# A nanobody against a Nostocales Fe2OG dioxygenase domain

The site on this Fe2OG dioxygenase domain-containing protein from Nostocales mixes aromatic and aliphatic side chains with hydroxyls, exposed loop backbone and charges of both signs. A binder has to cover the nonpolar surface while offering partners to the polar groups that it takes away from water. All structures and binding outcomes here are computed predictions, untested by experiment.

Target sequence: MSLMTTNGYICSDLQSLHDWCNNQSLTQQMLSSNYVSSRTHKWFGYEVILKPNPIIKKGHWDEKVNRLGNLILPGWDCALLCHYYPGGYMTQHRDHSVFEPQLVLVNIGCATLCIDNQEHHLEDGQVISFNSAIPHELLPVKSHRWSLTFRKIKPQYLRF

Starting nanobody: EVQLVESGGGLVQAGGSLRLSCAASGFTNTIYYMTWYRQAPGKEREWVAAISLSLTAVYADSVKGRFTISRDNSKNTVYLQMNSLKPEDTAVYYCNVVEKLSYDDDEQYWGQGTQVTVSS

The predicted pose of the binder on its target:
């Protein structure tokens, strides 16, 4: 039984995607310069603030993100770009129930994603889908890595 | 309240070995990752190795095969066994721990560092 599906690869535009990622101004601005961030992020479409309760607000807009989202997850509501510095990780979790659980993720760089304790090596430019309600984690990355994760927000949270 | 105490640094000749320790105390929640970083003079801090609560270890390519990270969960202590040391390994070594407070709520803590000097 496959917990992760590979939906394709970004091929001819891969270098352009790396350049785009490197030009994004990502934030961990609430922390001082003595904080060594293992991960920074930026929201596109809607931004979701999970604590203490879900708040949906306007995120950034980007034409590349919109075109990609319409291709790989038609009807997408939000996209989250994360930049992982070497040694950066994400501890085991399930995504918040505000999201529809099936997501699509574009991997930029190399990483290992564990889903239900099964390791999946992600290649540069790989486009994947998995059920994020299943426990998953990202192992510490060995080099700079980005993920651009497209999600749908459940309709009951969008009627504000 | 929260304390991270590194030890085991020192001066060693190239090809030699050192074992670093970092004892973590004062935490009320689970320590999920324990990590070693290093910083040479005039350079940015770089990641060396990490080990999860389940003892899964990951290494930077520059140390893979030479360094071994391990942890003792009963003592909340992480170790770095450094073999085949090279002058380029000279740095202050810092431990970092991540306390898992809730689902998406983690907190990081840093130790004071321990100096490792590798002479040719």
């Amino acid at each position: 039984m496959s917990l992760m599906t590979t939906n394709g690869y970004i091929c001819s535009d891969l270098q352009s995607l790396h350049d785009w990622c490197n030009n994004q101004s990502l934030t961990q601005q609430m922390l001082s310069s003595n904080y060594v961030s293992s991960r920074t992020h930026k929201w596109f479409g809607y931004e979701v603030i999970l604590k203490p309760n879900p708040i949906i607000k306007k995120g950034h807009w980007d034409e590349k993100v919109n075109r990609l989202g319409n291709l790989i997850l038609p009807g997408w509501d939000c996209a989250l770009l994360c930049h992982y510095y070497p040694g950066g990780y994400m501890t085991q979790h399930r995504d918040h129930s505000v999201f529809e659980p099936q997501l699509v993720l574009v991997n930029i760089g190399c990483a290992t994603l564990c889903i239900d304790n099964q390791e999946h090596h992600l290649e540069d430019g790989q486009v994947i889908s998995f059920n994020s309600a299943i426990p998953h984690e990202l192992l510490p990355v060995k080099s700079h890595r980005w993920s651009l994760t497209f999600r749908k927000i459940k309709p009951q949270y969008l009627r504000f | 309240e929260v304390q991270l105490v590194e030890s085991g640094g020192g001066l060693v000749q190239a090809g030699g070995s050192l074992r670093l320790s970092c004892a973590a105390s004062g935490f009320t929640n689970t320590i999920y990752y324990m990590t070693w970083y290093r910083q040479a003079p005039g350079k940015e801090r770089e990641w060396v190795a990490a080990i999860s609560l389940s003892l899964t270890a990951v290494y930077a390519d520059s140390v893979k095969g030479r360094f071994t990270i391990s942890r003792d969960n009963s003592k909340n202590t992480v170790y770095l066994q450094m073999n085949s040391l090279k002058p380029e390994d000279t740095a202050v070594y810092y431990c970092n721990v991540v306390e898992k407070l809730s689902y998406d709520d983690d907190e990081q803590y840093w130790g004071q560092g321990t100096q490792v000097t590798v002479s040719s």

Numbering is sequential along each chain and follows no antibody scheme. Each design is made from the parent, meaning the best design so far.

## CDR1 beside target Thr91

Y32R replaces binder Tyr32, which rests against target Thr91 and Gln92. Given this mutation, binding is expected to be greatly diminished. The nanobody can no longer be placed reliably, so there are no new contacts to read. A flexible, charged arginine may be a poor substitute for a flat ring on these neutral residues. The starting design remains the parent.

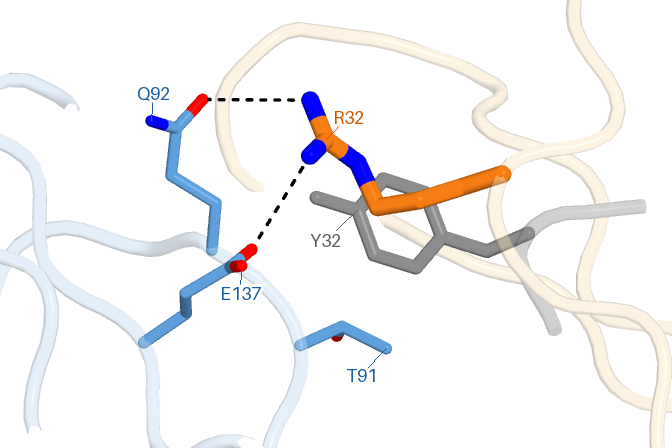
Y32R near target Thr91, Gln92 and Glu137, with the old side chain in gray, the new one in orange and target residues in blue. Dashes in these pictures mark polar contacts in a single prediction; the text counts only contacts that most of the models share.

## CDR3 along the target's loops

Q108E changes binder Gln108, which lies against target Tyr35. Predicted binding after Q108E is stronger. Glu108 sits against target Ser37 and hydrogen bonds to both its side chain and its backbone. A carboxylate can accept bonds from a hydroxyl and a backbone NH together, which probably suits this loop. Q108E is carried forward.

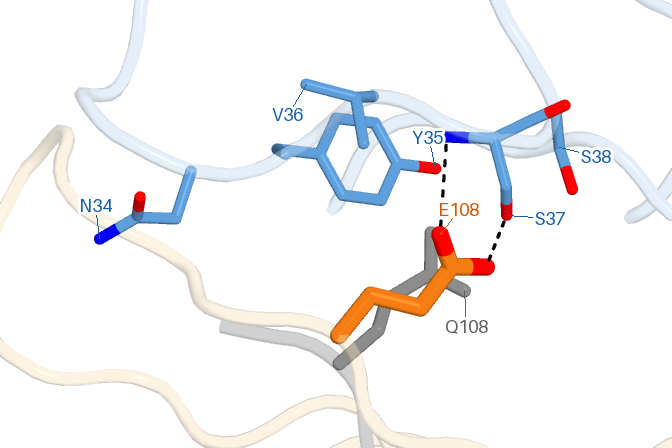
Q108E beside the target stretch from Asn34 to Ser38.

K100S shortens binder Lys100, a hydrogen-bond partner of target Thr91. The mutation probably leaves the nanobody binding more tightly, according to the model. The pose shifts, Ser100 contacts target Met90, and binder Glu108 gives up its bond to the Ser37 backbone. A small, neutral residue may let CDR3 settle more comfortably, although the shift makes a single cause hard to assign. The parent is now Q108E+K100S.

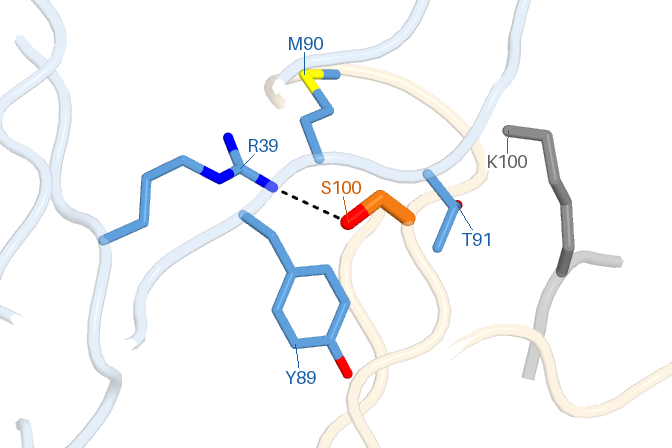
K100S near target Arg39, Tyr89, Met90 and Thr91, with the old binder laid onto the new pose.

## CDR3 at the nonpolar pocket

Y103R replaces binder Tyr103, whose ring sits among target Trp43, Leu50, Leu80 and Phe99. Versus the parent, this design is predicted to bind far worse. No trustworthy arrangement of the complex emerges. The likely cost is the loss of aromatic packing, together with the burial of a charge among greasy side chains. Tyr103 stays.

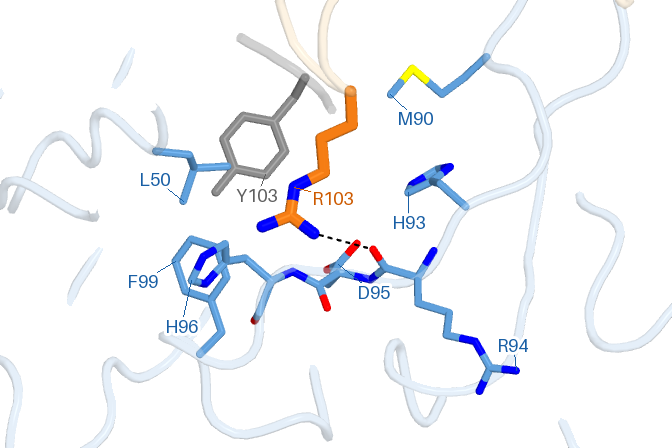
Y103R with target Leu50, Met90, His93, Asp95 and Phe99 among the surrounding residues.

Y103D puts a short acid in place of the same ring, with its four nonpolar neighbors. In the computation, Y103D appears to compromise binding. Asp103 loses that packing and lies near target Asp95, a like charge. Repulsion may contribute, but since both charge signs fare poorly, the missing ring is the simpler shared explanation. The parent is unchanged.

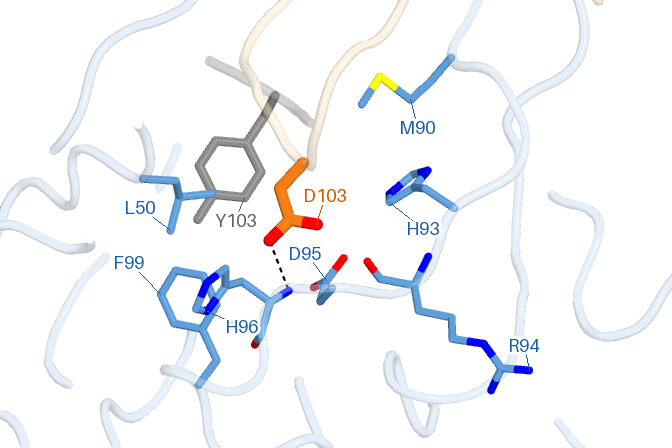
Y103D shown with target Leu50, Met90, Phe99 and the stretch from His93 to His96.

## CDR3 around target Val36 and Ser37

E107Q removes the charge from binder Glu107, which has no lasting contact with the target. The E107Q variant probably binds about equally well, as modelled. Gln107 finds no steady partner either. Nearby, binder Asp106 and Glu108 come against target Val36, and Glu108 recovers its bond to the Ser37 backbone, without a clear net benefit. The mutation is not kept.

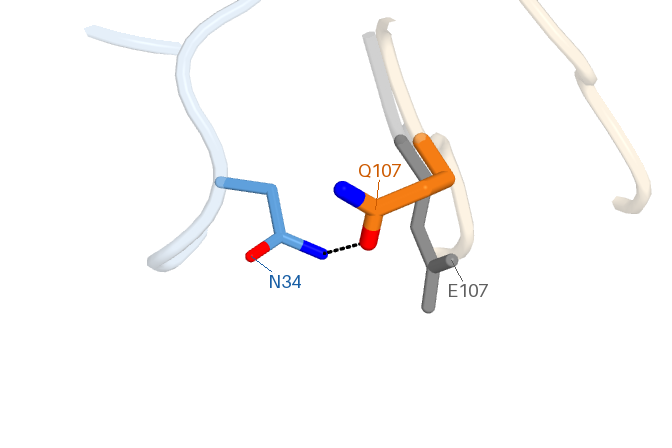
E107Q with target Asn34.

D106V replaces binder Asp106, which forms a salt bridge with target Arg39. Given D106V, the model expects improved binding. Val106 trades the salt bridge for packing against target Val36. Binder Tyr103 gains a hydrogen bond to the backbone of target Val48, while Glu108 contacts Val36 and regains the Ser37 backbone.

An exposed salt bridge often yields little because both partners are already well hydrated, so a nonpolar contact may be worth more here. The same Glu108 contacts appear with E107Q and are unlikely to explain the gain alone. The parent becomes Q108E+K100S+D106V.

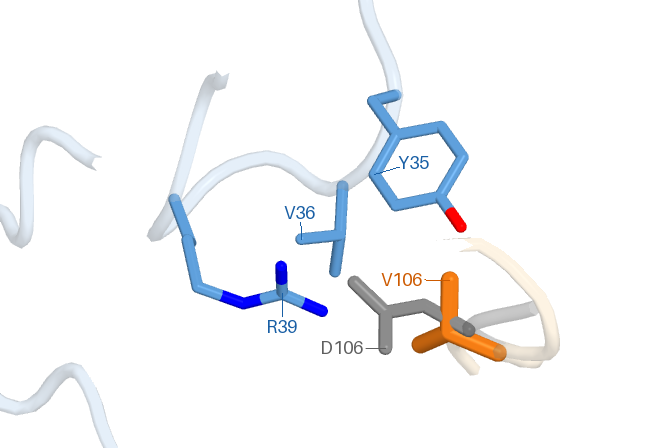
D106V beside target Tyr35, Val36 and Arg39.

E108Q restores the original amide at binder position 108, where glutamate now touches target Val36 and holds Ser37 by both side chain and backbone. Computed binding after E108Q is much weaker, and the nanobody has no dependable placement. Glutamine is nearly the same size, which points to the carboxylate as the useful feature. The starting design does form an interface with Gln108, so the remodelled CDR3 may have come to rely on this anchor. Glu108 is retained.

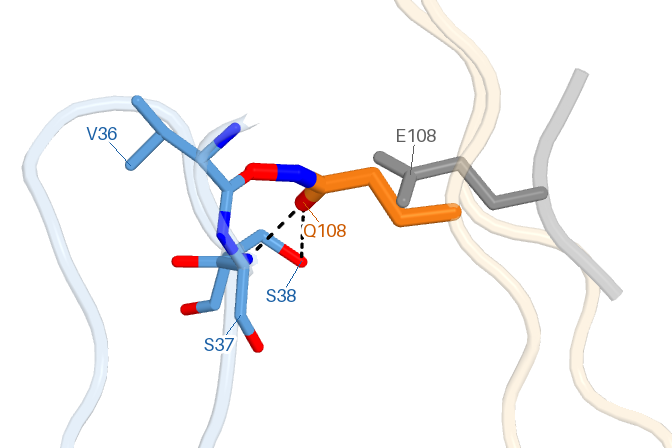
E108Q next to target Val36, Ser37 and Ser38.

## CDR3 against target Val48 and Leu50

Y103D is now made in the parent that carries Val106. Here binder Tyr103 contacts target Trp43, Leu50 and Leu80, bonds to the Val48 backbone, and uses its own backbone to bond with Arg39. In this prediction, Y103D probably leaves the nanobody binding far less tightly.

Asp103 again lies near target Asp95. The binder also loses the Asp104 bond to the Leu50 backbone, the Val106 contact with Val36, and the framework salt bridge from Asp61 to target Lys142. The penalty is larger than before, perhaps because more of the interface now depends on a seated ring. The design is set aside.

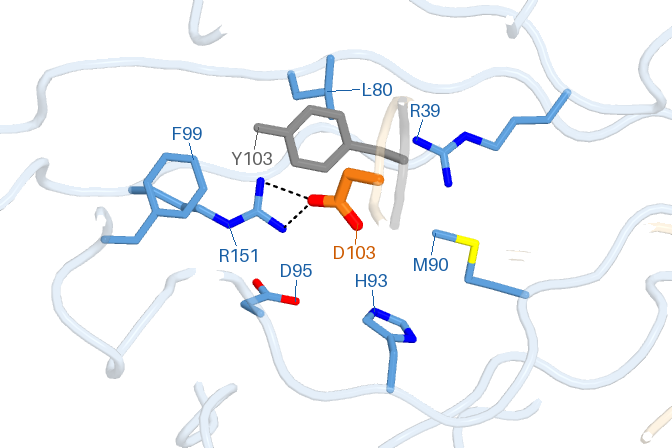
Y103D among target Arg39, Leu80, Met90, His93, Asp95, Phe99 and Arg151.

D104N neutralizes binder Asp104, which hydrogen bonds to the backbone of target Leu50. Versus the parent, D104N is expected to bind worse. Asn104 lies against target Trp43 and Leu50 and bonds to the Val48 backbone, while binder Tyr103 loses its own bond there. Binder Ser100 gains contact with Thr91 and Val106 with Met90, but Val106 and Glu108 both leave target Val36. The amide seems to rearrange the loop into a less favorable fit. Asp104 stays.

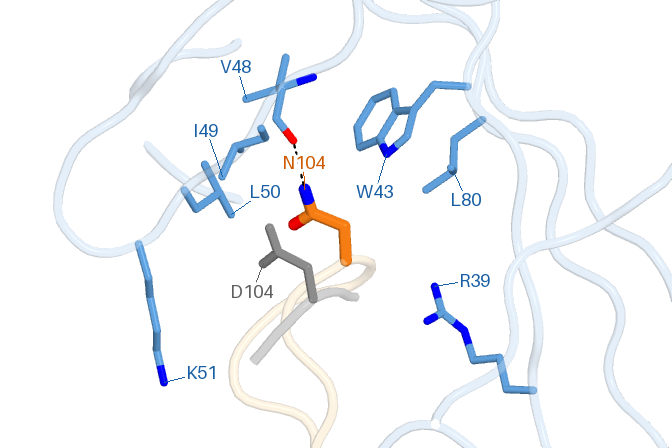
D104N near target Arg39, Trp43, Leu80 and the stretch from Val48 to Lys51.

D104L exchanges the same aspartate, bonded to the Leu50 backbone, for a nonpolar side chain of similar shape. Per the model, D104L appears to weaken binding. Leu104 meets target Trp43 and Leu50, and the pose shifts. Binder Tyr103 loses Val48 and Leu50 and contacts target Arg151, and the Asp61 salt bridge breaks. New contacts from binder Ser100 to Thr91 and from Glu108 to the Ser38 backbone do not compensate.

Both replacements at position 104 add packing but give up the Leu50 backbone bond, suggesting that this bond keeps the loop in register. The parent stands.

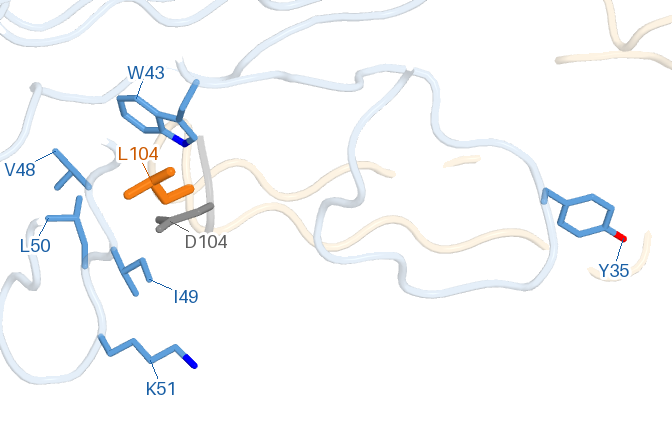
D104L with target Tyr35, Trp43 and the stretch from Val48 to Lys51.

## CDR2 near target Lys142

Y59E places an acid at binder Tyr59, which only grazes target Lys142. The Y59E variant probably binds far worse, by prediction. Glu59 makes equally little contact with the lysine. Binder Tyr37 gains a hydrogen bond to target Ser38, but Tyr103 loses its hold on Val48 and Leu50, and Asp104 loses its backbone partner. The contacts at position 59 do not explain so large a drop. The mutation is discarded.

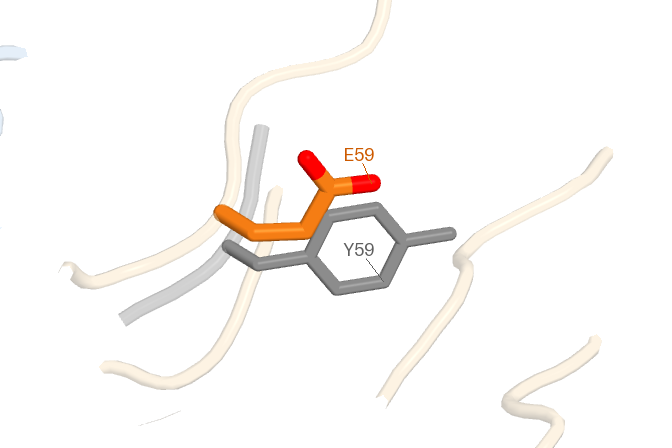
Y59E, with no target residue close enough to be drawn.

Y59V puts a small, branched hydrocarbon in place of that tyrosine at the fringe of target Lys142. Given Y59V, expected binding is sharply diminished. Val59 still only brushes the lysine, yet the bonds from binder Tyr33 to target Glu137 and from Tyr103 to the Val48 backbone disappear. Since an acid and a hydrocarbon both disturb distant contacts, Tyr59 may support the nanobody's own structure, though this is only an inference. Tyr59 is kept.

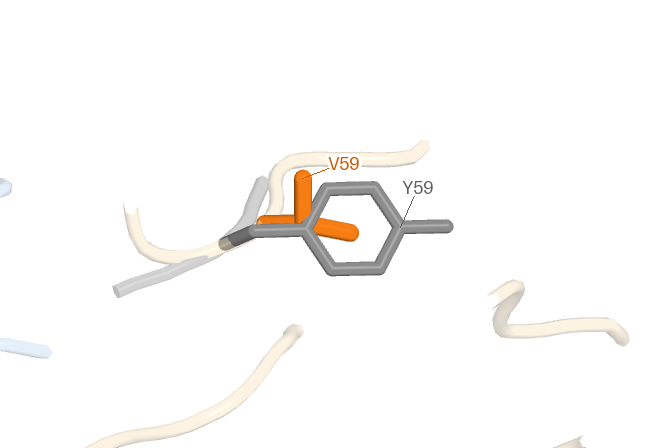
Y59V on the binder, with no target residue within drawing range.

## CDR1 and the surface around target Pro140

Y33M replaces binder Tyr33, which lies against target Tyr89 and Pro140 and hydrogen bonds to Glu137. Modelled binding after Y33M is much weaker. Met33 keeps both packing partners but has no hydroxyl for Glu137. Binder Val58 also leaves target Lys142, and the Tyr103 backbone loses its bond to Arg39. Nonpolar bulk alone seems insufficient, and the rigid ring and its hydroxyl probably help orient the nanobody. The parent keeps Tyr33.

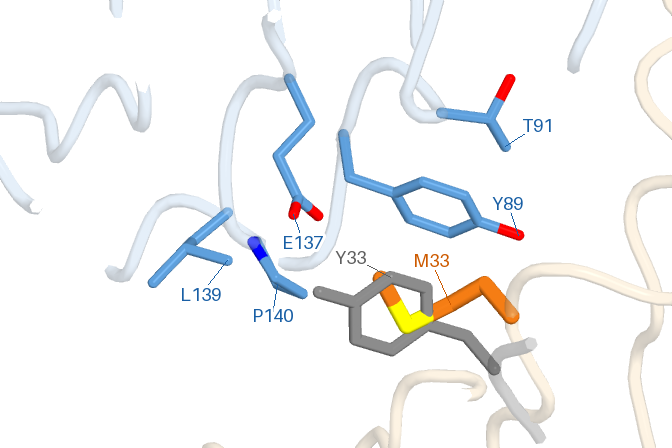
Y33M among target Tyr89, Thr91, Glu137, Leu139 and Pro140.

T30S removes a methyl group from binder Thr30, which has no persistent target contact. The prediction is that T30S probably leaves the nanobody binding about as tightly. Ser30 also stays off the target, as fits a conservative change outside the interface. It is not carried forward.

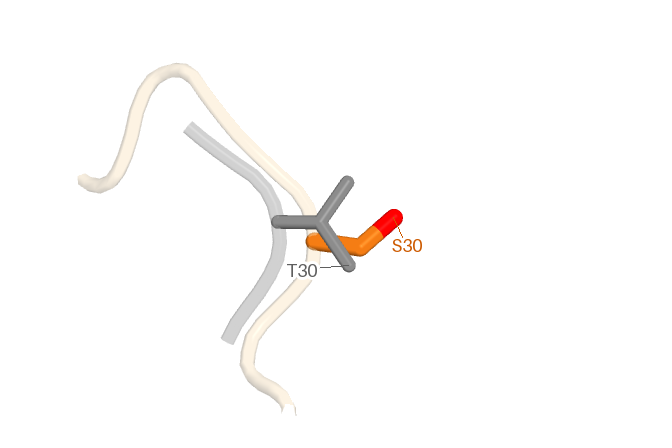
T30S, with no target residue near enough to appear.

## The whole interface

The best design is Q108E+K100S+D106V. It is predicted to bind far better than the starting nanobody, and its interface is modelled with confidence.

Final sequence: EVQLVESGGGLVQAGGSLRLSCAASGFTNTIYYMTWYRQAPGKEREWVAAISLSLTAVYADSVKGRFTISRDNSKNTVYLQMNSLKPEDTAVYYCNVVESLSYDDVEEYWGQGTQVTVSS

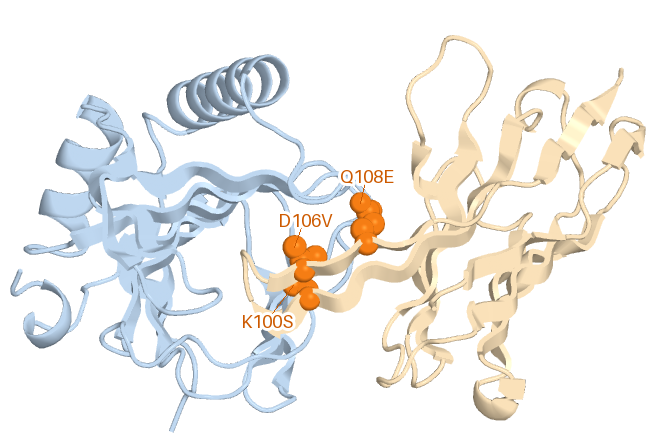
The final complex, with the target in pale blue, the binder in pale orange and the side chains that differ from the start as orange spheres.

The predictions favor a CDR3 that pairs an aromatic anchor with well-placed acids. Binder Tyr103 occupies the pocket formed by target Trp43, Leu50 and Leu80. Asp104 bonds to the Leu50 backbone and Glu108 to Ser37, and the matching amide is predicted to bind less well at each position. Serine is preferred to lysine at position 100, and valine to aspartate at position 106, beside target Val36.

Outside CDR3, the predictions favor tyrosine at binder position 32 against Thr91, at position 33 against Tyr89, Glu137 and Pro140, and at position 59 despite its minimal contact. Binder Trp47 covers target Pro86, Gly87 and Lys142, while Asp61 and Asp105 form salt bridges with Lys142 and Lys51 respectively, although no mutation tests these three. Conservative changes at positions 30 and 107 appear neutral.

The changes to avoid, as modelled, are charges in place of Tyr32 or Tyr103, loss of the ring at position 33 or 59, and extra packing at position 104 that costs the hydrogen bond to the target's backbone.